The target is a recombinase domain-containing protein from Pseudomonadota.

Target sequence, possibly a single domain of the protein: MSSRVNRKLENSARVCIMIDRFRADGITEPGMLADALNAAGLRTNRGALWSLVEILRFQARPRPAKQIEAVLQLMRYKLI

Starting nanobody (VHH), numbered sequentially along the chain: EVQLVESGGGLVQAGGSLRLSCVASGITFPSKLMAWYRQPPGNERDWVATIYGDLLMYADSVKGRFTVSRDNAKNTLYLQMNSLEPEDTATYYCWDNRRRIWGQGTLVTVSS

Computed backbone of the complex, before any changes:
Amino acid sequence: MSSRVNRKLENSARVCIMIDRFRADGITEPGMLADALNAAGLRTNRGALWSLVEILRFQARPRPAKQIEAVLQLMRYKLI
Amino acid sequence: EVQLVESGGGLVQAGGSLRLSCVASGITFPSKLMAWYRQPPGNERDWVATIYGDLLMYADSVKGRFTVSRDNAKNTLYLQMNSLEPEDTATYYCWDNRRRIWGQGTLVTVSS
Repeated sequence: MSSRVNRKLENSARVCIMIDRFRADGITEPGMLADALNAAGLRTNRGALWSLVEILRFQARPRPAKQIEAVLQLMRYKLI
Repeated sequence: EVQLVESGGGLVQAGGSLRLSCVASGITFPSKLMAWYRQPPGNERDWVATIYGDLLMYADSVKGRFTVSRDNAKNTLYLQMNSLEPEDTATYYCWDNRRRIWGQGTLVTVSS
């Protein structure tokens, strides 16, 4: 898998993890999720700011399960 | 009325340090997500650092130099800025995500 594809899958995984955490804290409206992601320093795979439309598009895509598990392992060891 | 008031800005030499404070008033509980942004002269507001519960997150340009923290008893968010560079010159703003409000800003000028 190319390094560009690996970086995009890893970014998508970080975004999924943060969205799950935001929702657990009651941040569920797509516009508010976009604001929270931007304030967390996260960007779309193209490097753009999140918007309501980008959240809806992102949530329609399949979740990258293997990359989510890998990132969660790193977060448990405080490497990210 | 809920307000965020930043303070601690000023003129500092390159390599120096400053600690910014953001005091929140009129709230009964702190927002779990609070952030620092900065607006360099003539530029757009850029994200700097965020505290979200136990998570501390930083823009690449400030990692290892800046530290965000909070004191919930004082409703205060802090930004410790070390090893300051002229490129850090900006007005620094505190952001409360839940309430979607900004403070008025505090100016930091780093001279070479």

All structures and binding outcomes described here are predicted, not measured.

## Step 1: leucine 33 to proline

Changing the binder's leucine 33 to proline, in CDR1, is expected to give a weaker binder than the starting design. Neither version can be placed reliably on the target, so there are no dependable contacts to explain the difference. The starting sequence remains the working design.

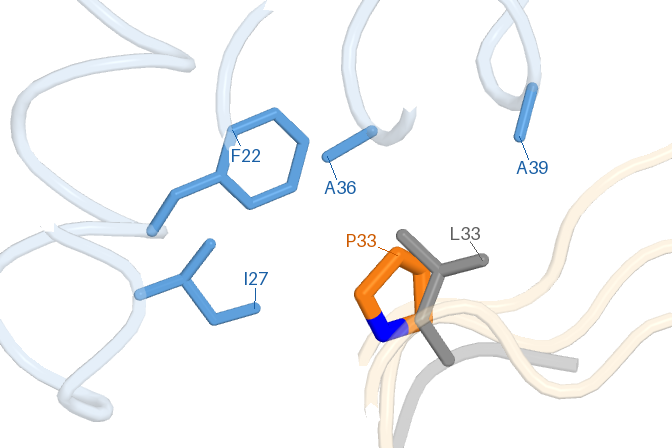
Leucine 33 to proline, with the old side chain in gray, the new one in orange, and target residues Phe22, Ile27, Ala36 and Ala39 in blue. Only one of the repeated predictions is pictured each time, with dashes for its possible hydrogen bonds; some don't hold up in repeat predictions, and the text doesn't count them.

## Step 2: leucine 55 to isoleucine

With leucine 55 changed to isoleucine in CDR2, the nanobody is expected to bind about as well as before. The two hydrophobic side chains differ only in their branching, which may explain the similar result, although the binding geometry is uncertain for both. Leu55 stays.

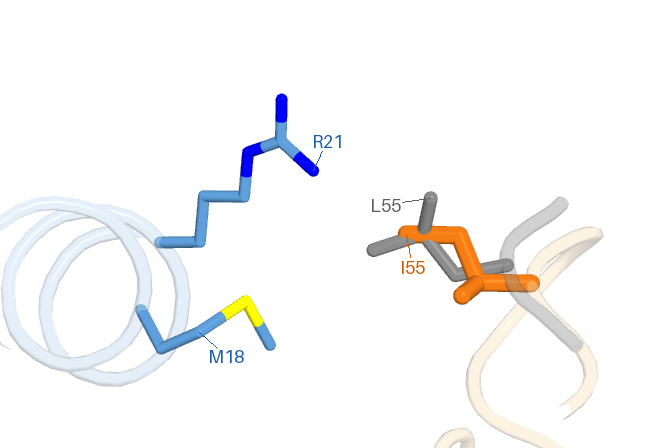
Leucine 55 to isoleucine, shown with target Met18 and Arg21.

## Step 3: lysine 32 to glutamate

The CDR1 substitution of lysine 32 to glutamate is expected to make a weaker binder and is not kept. It reverses the charge at this position, but without a trustworthy model of either complex, the loss cannot be assigned to a particular contact.

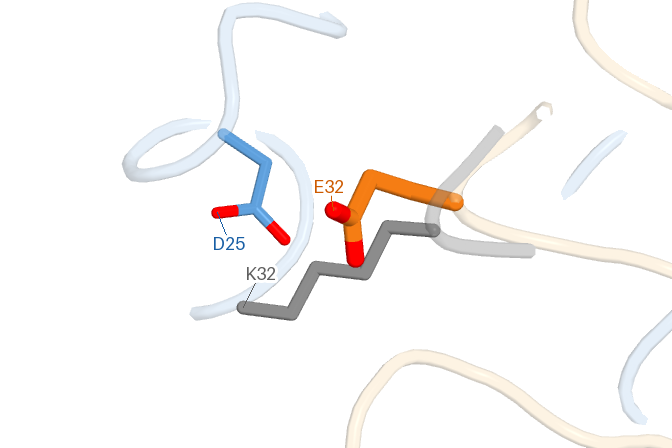
Lysine 32 to glutamate, shown with target Asp25.

## Step 4: tyrosine 52 to isoleucine

A weaker binder is expected from tyrosine 52 to isoleucine, in CDR2. A branched aliphatic group replaces both the aromatic ring and its hydroxyl. The nanobody's placement is unresolved before and after, leaving open which feature matters, and Tyr52 is retained.

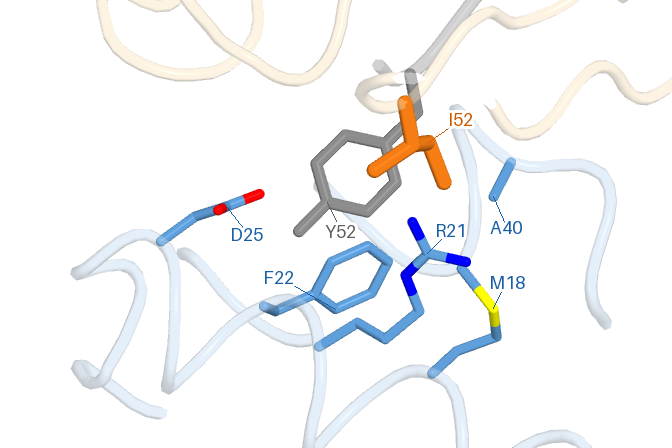
Tyrosine 52 to isoleucine, with target Met18, Arg21, Phe22, Asp25 and Ala40.

## Step 5: tyrosine 52 to histidine

The variant carrying tyrosine 52 to histidine is also expected to be a weaker binder and is set aside. Histidine is aromatic and can form hydrogen bonds, but it is smaller and more polar. Those shared properties appear insufficient, though no reliable interface shows why.

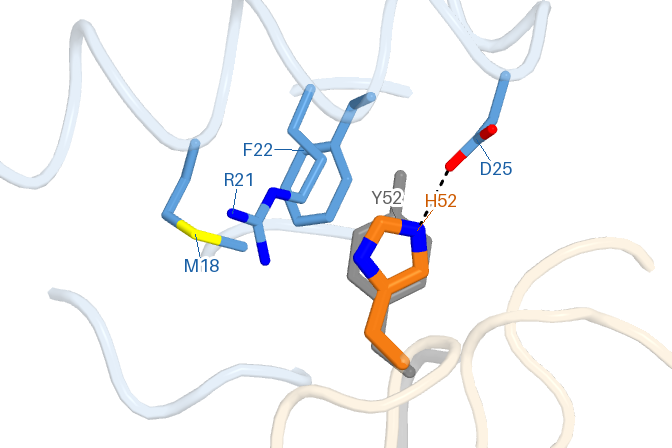
Tyrosine 52 to histidine, with target Met18, Arg21, Phe22 and Asp25.

## Step 6: leucine 55 to arginine

Changing leucine 55 to arginine is expected to yield a weaker binder. A long, positively charged side chain seems less acceptable in this part of CDR2 than leucine or isoleucine. Both complexes are too uncertain to identify a cause, and the working design is unchanged.

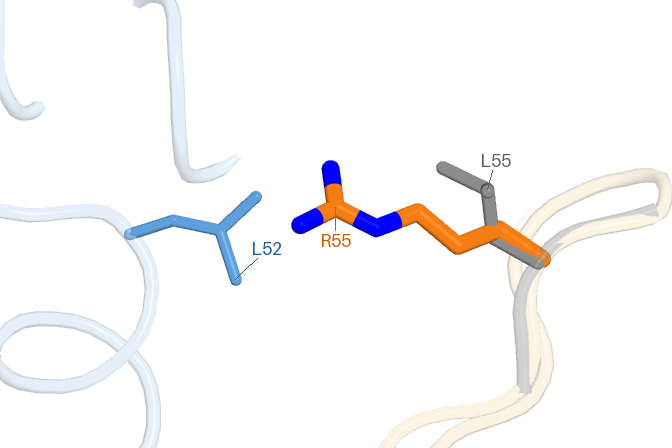
Leucine 55 to arginine, with the earlier binder superimposed on the new pose and the target's Leu52 drawn.

## Step 7: methionine 57 to glutamine

After the substitution of methionine 57 to glutamine in CDR2, the nanobody is expected to be a weaker binder. Glutamine is similar in length but ends in a polar amide, so the position may prefer a hydrophobic group. That inference rests on chemistry alone, since neither design settles into a credible orientation. The substitution is dropped.

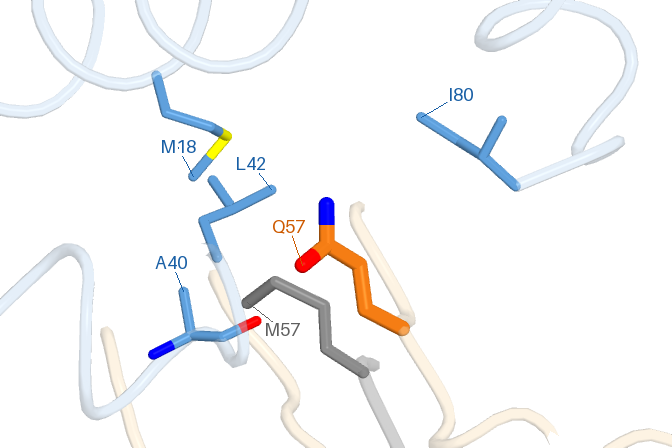
Methionine 57 to glutamine, with target Met18, Ala40, Leu42 and Ile80.

## Step 8: tyrosine 52 to asparagine

Tyrosine 52 to asparagine is expected to produce a weaker binder, so the starting sequence is still the working design. Contacts again cannot be assigned. Taken with isoleucine and histidine, the result suggests that smaller side chains, whether polar or hydrophobic, are poor replacements for this tyrosine.

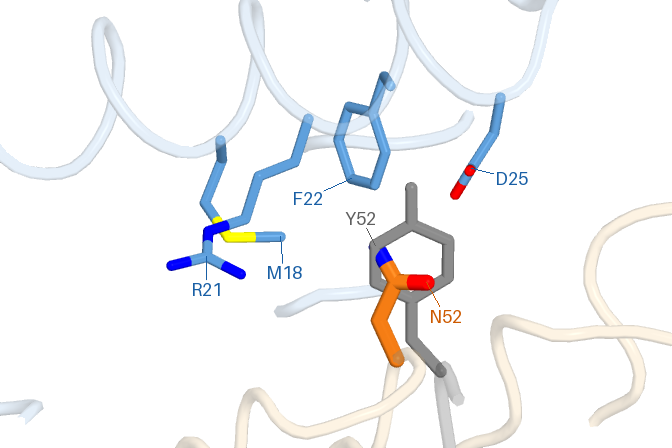
Tyrosine 52 to asparagine, with target Met18, Arg21, Phe22 and Asp25.

## Step 9: leucine 33 to phenylalanine

With leucine 33 changed to phenylalanine, the nanobody is expected to be a stronger binder. It now takes a well-defined position on the target, with Phe33 of CDR1 lying against target Phe22, Ala36, Ala39 and Ala40.

These helical residues offer an aromatic ring beside small nonpolar side chains. A broad, flat phenyl group plausibly covers such a patch better than leucine or proline can, giving the binder an anchor. Phe33 enters the working design.

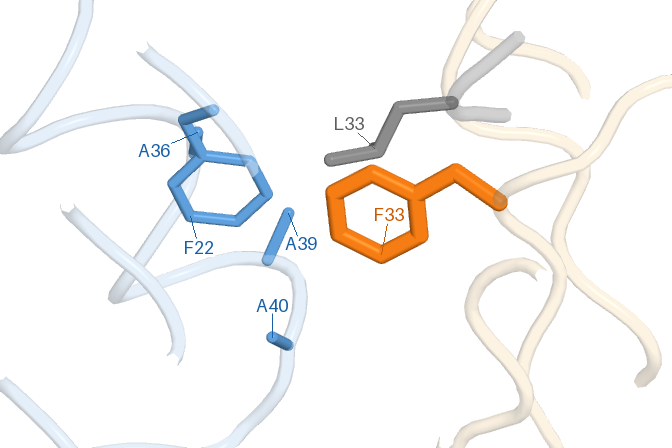
Leucine 33 to phenylalanine, with target Phe22, Ala36, Ala39 and Ala40.

## Step 10: tyrosine 52 to phenylalanine

Changing tyrosine 52 to phenylalanine is expected to give a weaker binder than the new working design. Tyr52 rests against target Met18, Arg21 and Phe22 and forms a hydrogen bond to Asp25. Phe52 keeps that packing and touches Asp25, but the hydrogen bond is gone. Because the side chains differ only by a hydroxyl, the missing bond is the likely cause. Tyr52 stays.

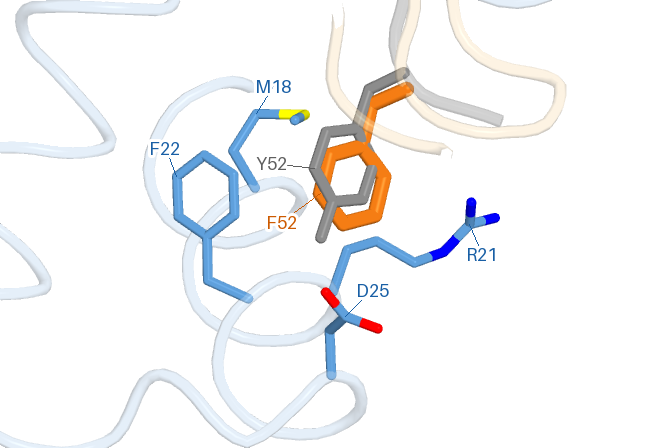
Tyrosine 52 to phenylalanine, with target Met18, Arg21, Phe22 and Asp25.

## Step 11: leucine 55 to aspartate

The substitution of leucine 55 to aspartate is expected to make a much stronger binder. Leu55 lies against target Arg21 and Met75, whereas Asp55 forms a salt bridge with Arg21. Charge complementarity would fit the whole series here: neutral isoleucine changes little, positive arginine is unfavorable, and negative aspartate is favored.

The nanobody also shifts on the target. Its Phe33 gains contact with target Ile27 and leaves Ala40. Framework residue Trp47 moves its hydrogen bond from the backbone of target Ala40 to that of Ala39 and now packs against Ala39, while binder Tyr37 loses its bond to the Ala39 backbone. The gain may therefore reflect this adjustment as well as the salt bridge. Asp55 is carried forward with Phe33.

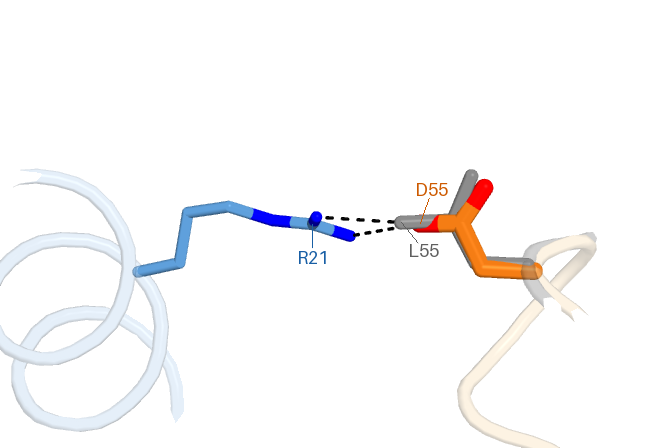
Leucine 55 to aspartate, with the earlier binder superimposed on the new pose and target Arg21 drawn.

## Step 12: lysine 32 to asparagine

A weaker binder is expected when lysine 32 is changed to asparagine. Lys32 sits against target Asp25 and forms a salt bridge with it, while the shorter, neutral Asn32 offers only a hydrogen bond.

Elsewhere, binder Arg98 gains a salt bridge to Asp25, and binder Tyr52 gains packing against Asp25 but loses a hydrogen bond to the backbone of target Arg21. The new contacts apparently do not compensate. Together with the glutamate result, this suggests that position 32 needs a positive charge, and Lys32 is retained.

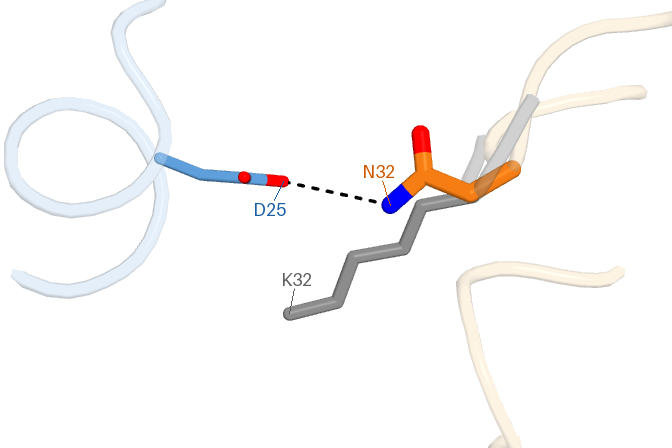
Lysine 32 to asparagine, shown with target Asp25.

## Step 13: arginine 98 to leucine

The CDR3 variant carrying arginine 98 to leucine is expected to be a weaker binder. In the working design, Arg98 has no persistent contact with the target. Leu98 reaches target Ile27, a loop residue, but binder Trp95 loses its packing against target Ala39. The new hydrophobic contact may be worth less than the one lost, or arginine may help in a way the contacts do not show. The substitution is not kept.

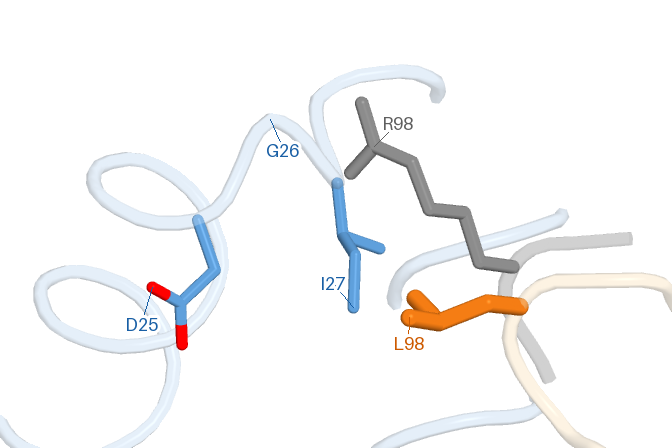
Arginine 98 to leucine, with target Asp25, Gly26 and Ile27.

## Step 14: threonine 50 to valine

Changing threonine 50 to valine in CDR2 is expected to yield a weaker binder. Thr50 forms a hydrogen bond to the backbone of target Ala39. Valine has nearly the same shape but carries a methyl in place of the hydroxyl, and the variant adopts a different orientation, with Val50 against the target's Leu56. The hydrogen bond probably helps hold the nanobody in position, and the working design keeps Thr50.

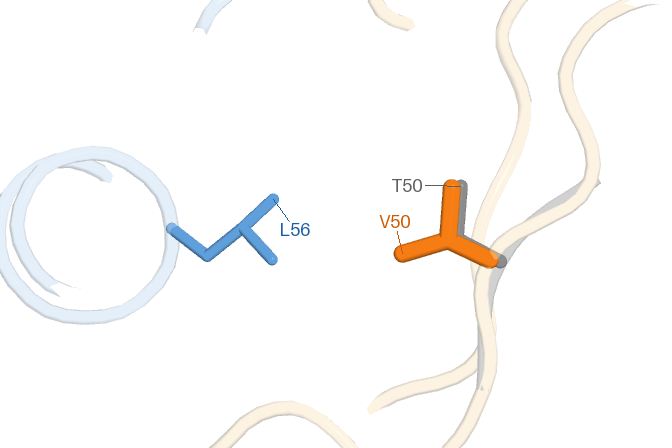
Threonine 50 to valine, with the earlier binder superimposed on the new pose and the target's Leu56 drawn.

## Step 15: phenylalanine 33 to tyrosine

With phenylalanine 33 changed to tyrosine, the nanobody is expected to be a much weaker binder. Phe33 nestles among target Phe22, Ile27, Ala36 and Ala39, whereas the tyrosine variant can no longer be placed reliably. The added hydroxyl may crowd this nonpolar site or be buried there without a hydrogen-bonding partner. The same group that appears useful at position 52 thus seems costly here. Phe33 stays.

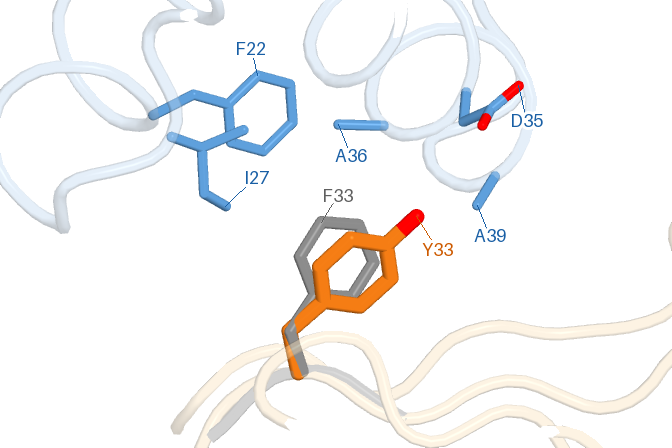
Phenylalanine 33 to tyrosine, with the variant superimposed on the earlier design's pose and target Phe22, Ile27, Asp35, Ala36 and Ala39 drawn.

## Step 16: methionine 57 to tryptophan

Methionine 57 to tryptophan is expected to produce a stronger binder. Met57 contacts target Ala40, and Trp57 keeps that contact while also reaching Met18. The larger indole plausibly covers more nonpolar surface, a reading consistent with the unfavorable result for polar glutamine. Binder Tyr52 loses its hydrogen bond to the backbone of target Arg21, apparently at an acceptable cost. Trp57 joins the working design.

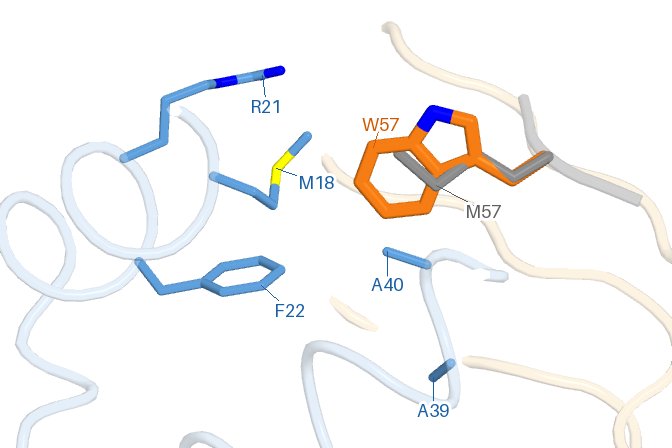
Methionine 57 to tryptophan, with target Met18, Arg21, Phe22, Ala39 and Ala40.

## Step 17: asparagine 97 to threonine

The CDR3 substitution of asparagine 97 to threonine is expected to make a much weaker binder. Asn97 only grazes target Ile27 and Ala36, while Thr97 packs against Ala36. Binder Thr50 gains packing against target Ala39, binder Trp95 loses its contact with that residue, and binder Arg98 gains a hydrogen bond to the backbone of target Asp25.

These contacts do not readily explain so large a decline. Threonine's branching near the backbone may disturb CDR3, and the same Trp95 contact is lost in step 13, but neither step isolates its contribution. Asn97 is retained.

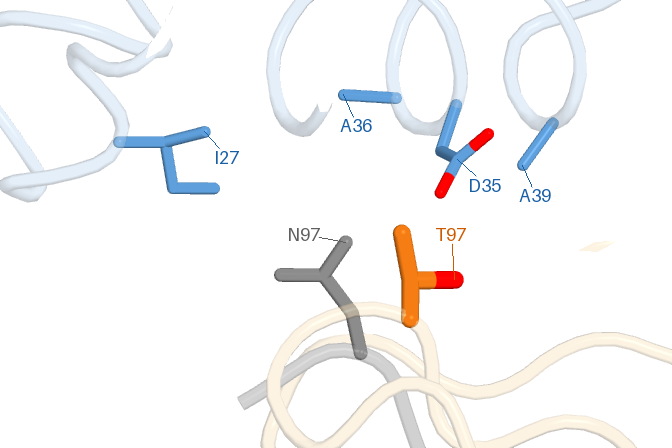
Asparagine 97 to threonine, with target Ile27, Asp35, Ala36 and Ala39.

## The resulting design

The best design combines leucine 33 to phenylalanine, leucine 55 to aspartate and methionine 57 to tryptophan. It is expected to be a much stronger binder than the starting nanobody, and its interface is predicted with confidence.

Final sequence: EVQLVESGGGLVQAGGSLRLSCVASGITFPSKFMAWYRQPPGNERDWVATIYGDDLWYADSVKGRFTVSRDNAKNTLYLQMNSLEPEDTATYYCWDNRRRIWGQGTLVTVSS

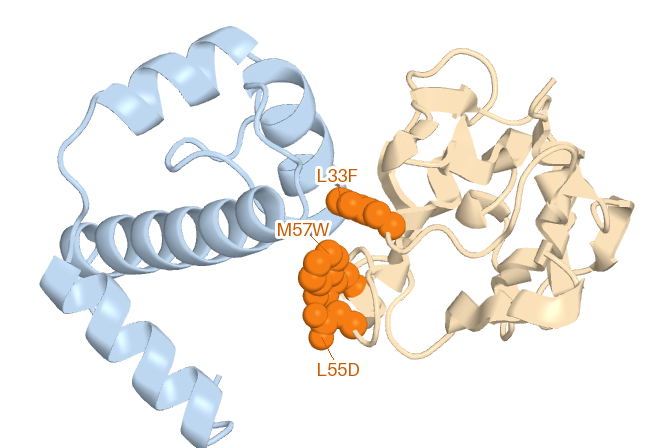
The whole final complex, with the target in pale blue, the binder in pale orange, and side chains that differ from the start as orange spheres.

## What the predictions favor

The predictions favor aromatic packing over the target's nonpolar helical surface. Binder position 33 is best served by phenylalanine against target Phe22, Ile27, Ala36 and Ala39, and position 57 by tryptophan spanning Met18 and Ala40. Binder Trp47 contacts target Ala39, Ala40 and Gly41, Trp95 contacts Asp35 and Ala39, and Arg100 contacts Met32, although no substitution tests these three binder positions.

Around that packing, the models favor matched polar groups: a positive lysine at 32 for target Asp25, a negative aspartate at 55 for Arg21, a tyrosine at 52 whose hydroxyl reaches Asp25, and a threonine at 50 bonded to the Ala39 backbone.

The predictions argue against proline or tyrosine at 33, removing the hydroxyl at 50 or 52, neutralizing or reversing the charge at 32, arginine at 55, and glutamine at 57. They also favor keeping the binder's Asn97 and Arg98, whose tested replacements lower expected binding even though the original side chains make little direct contact with the target.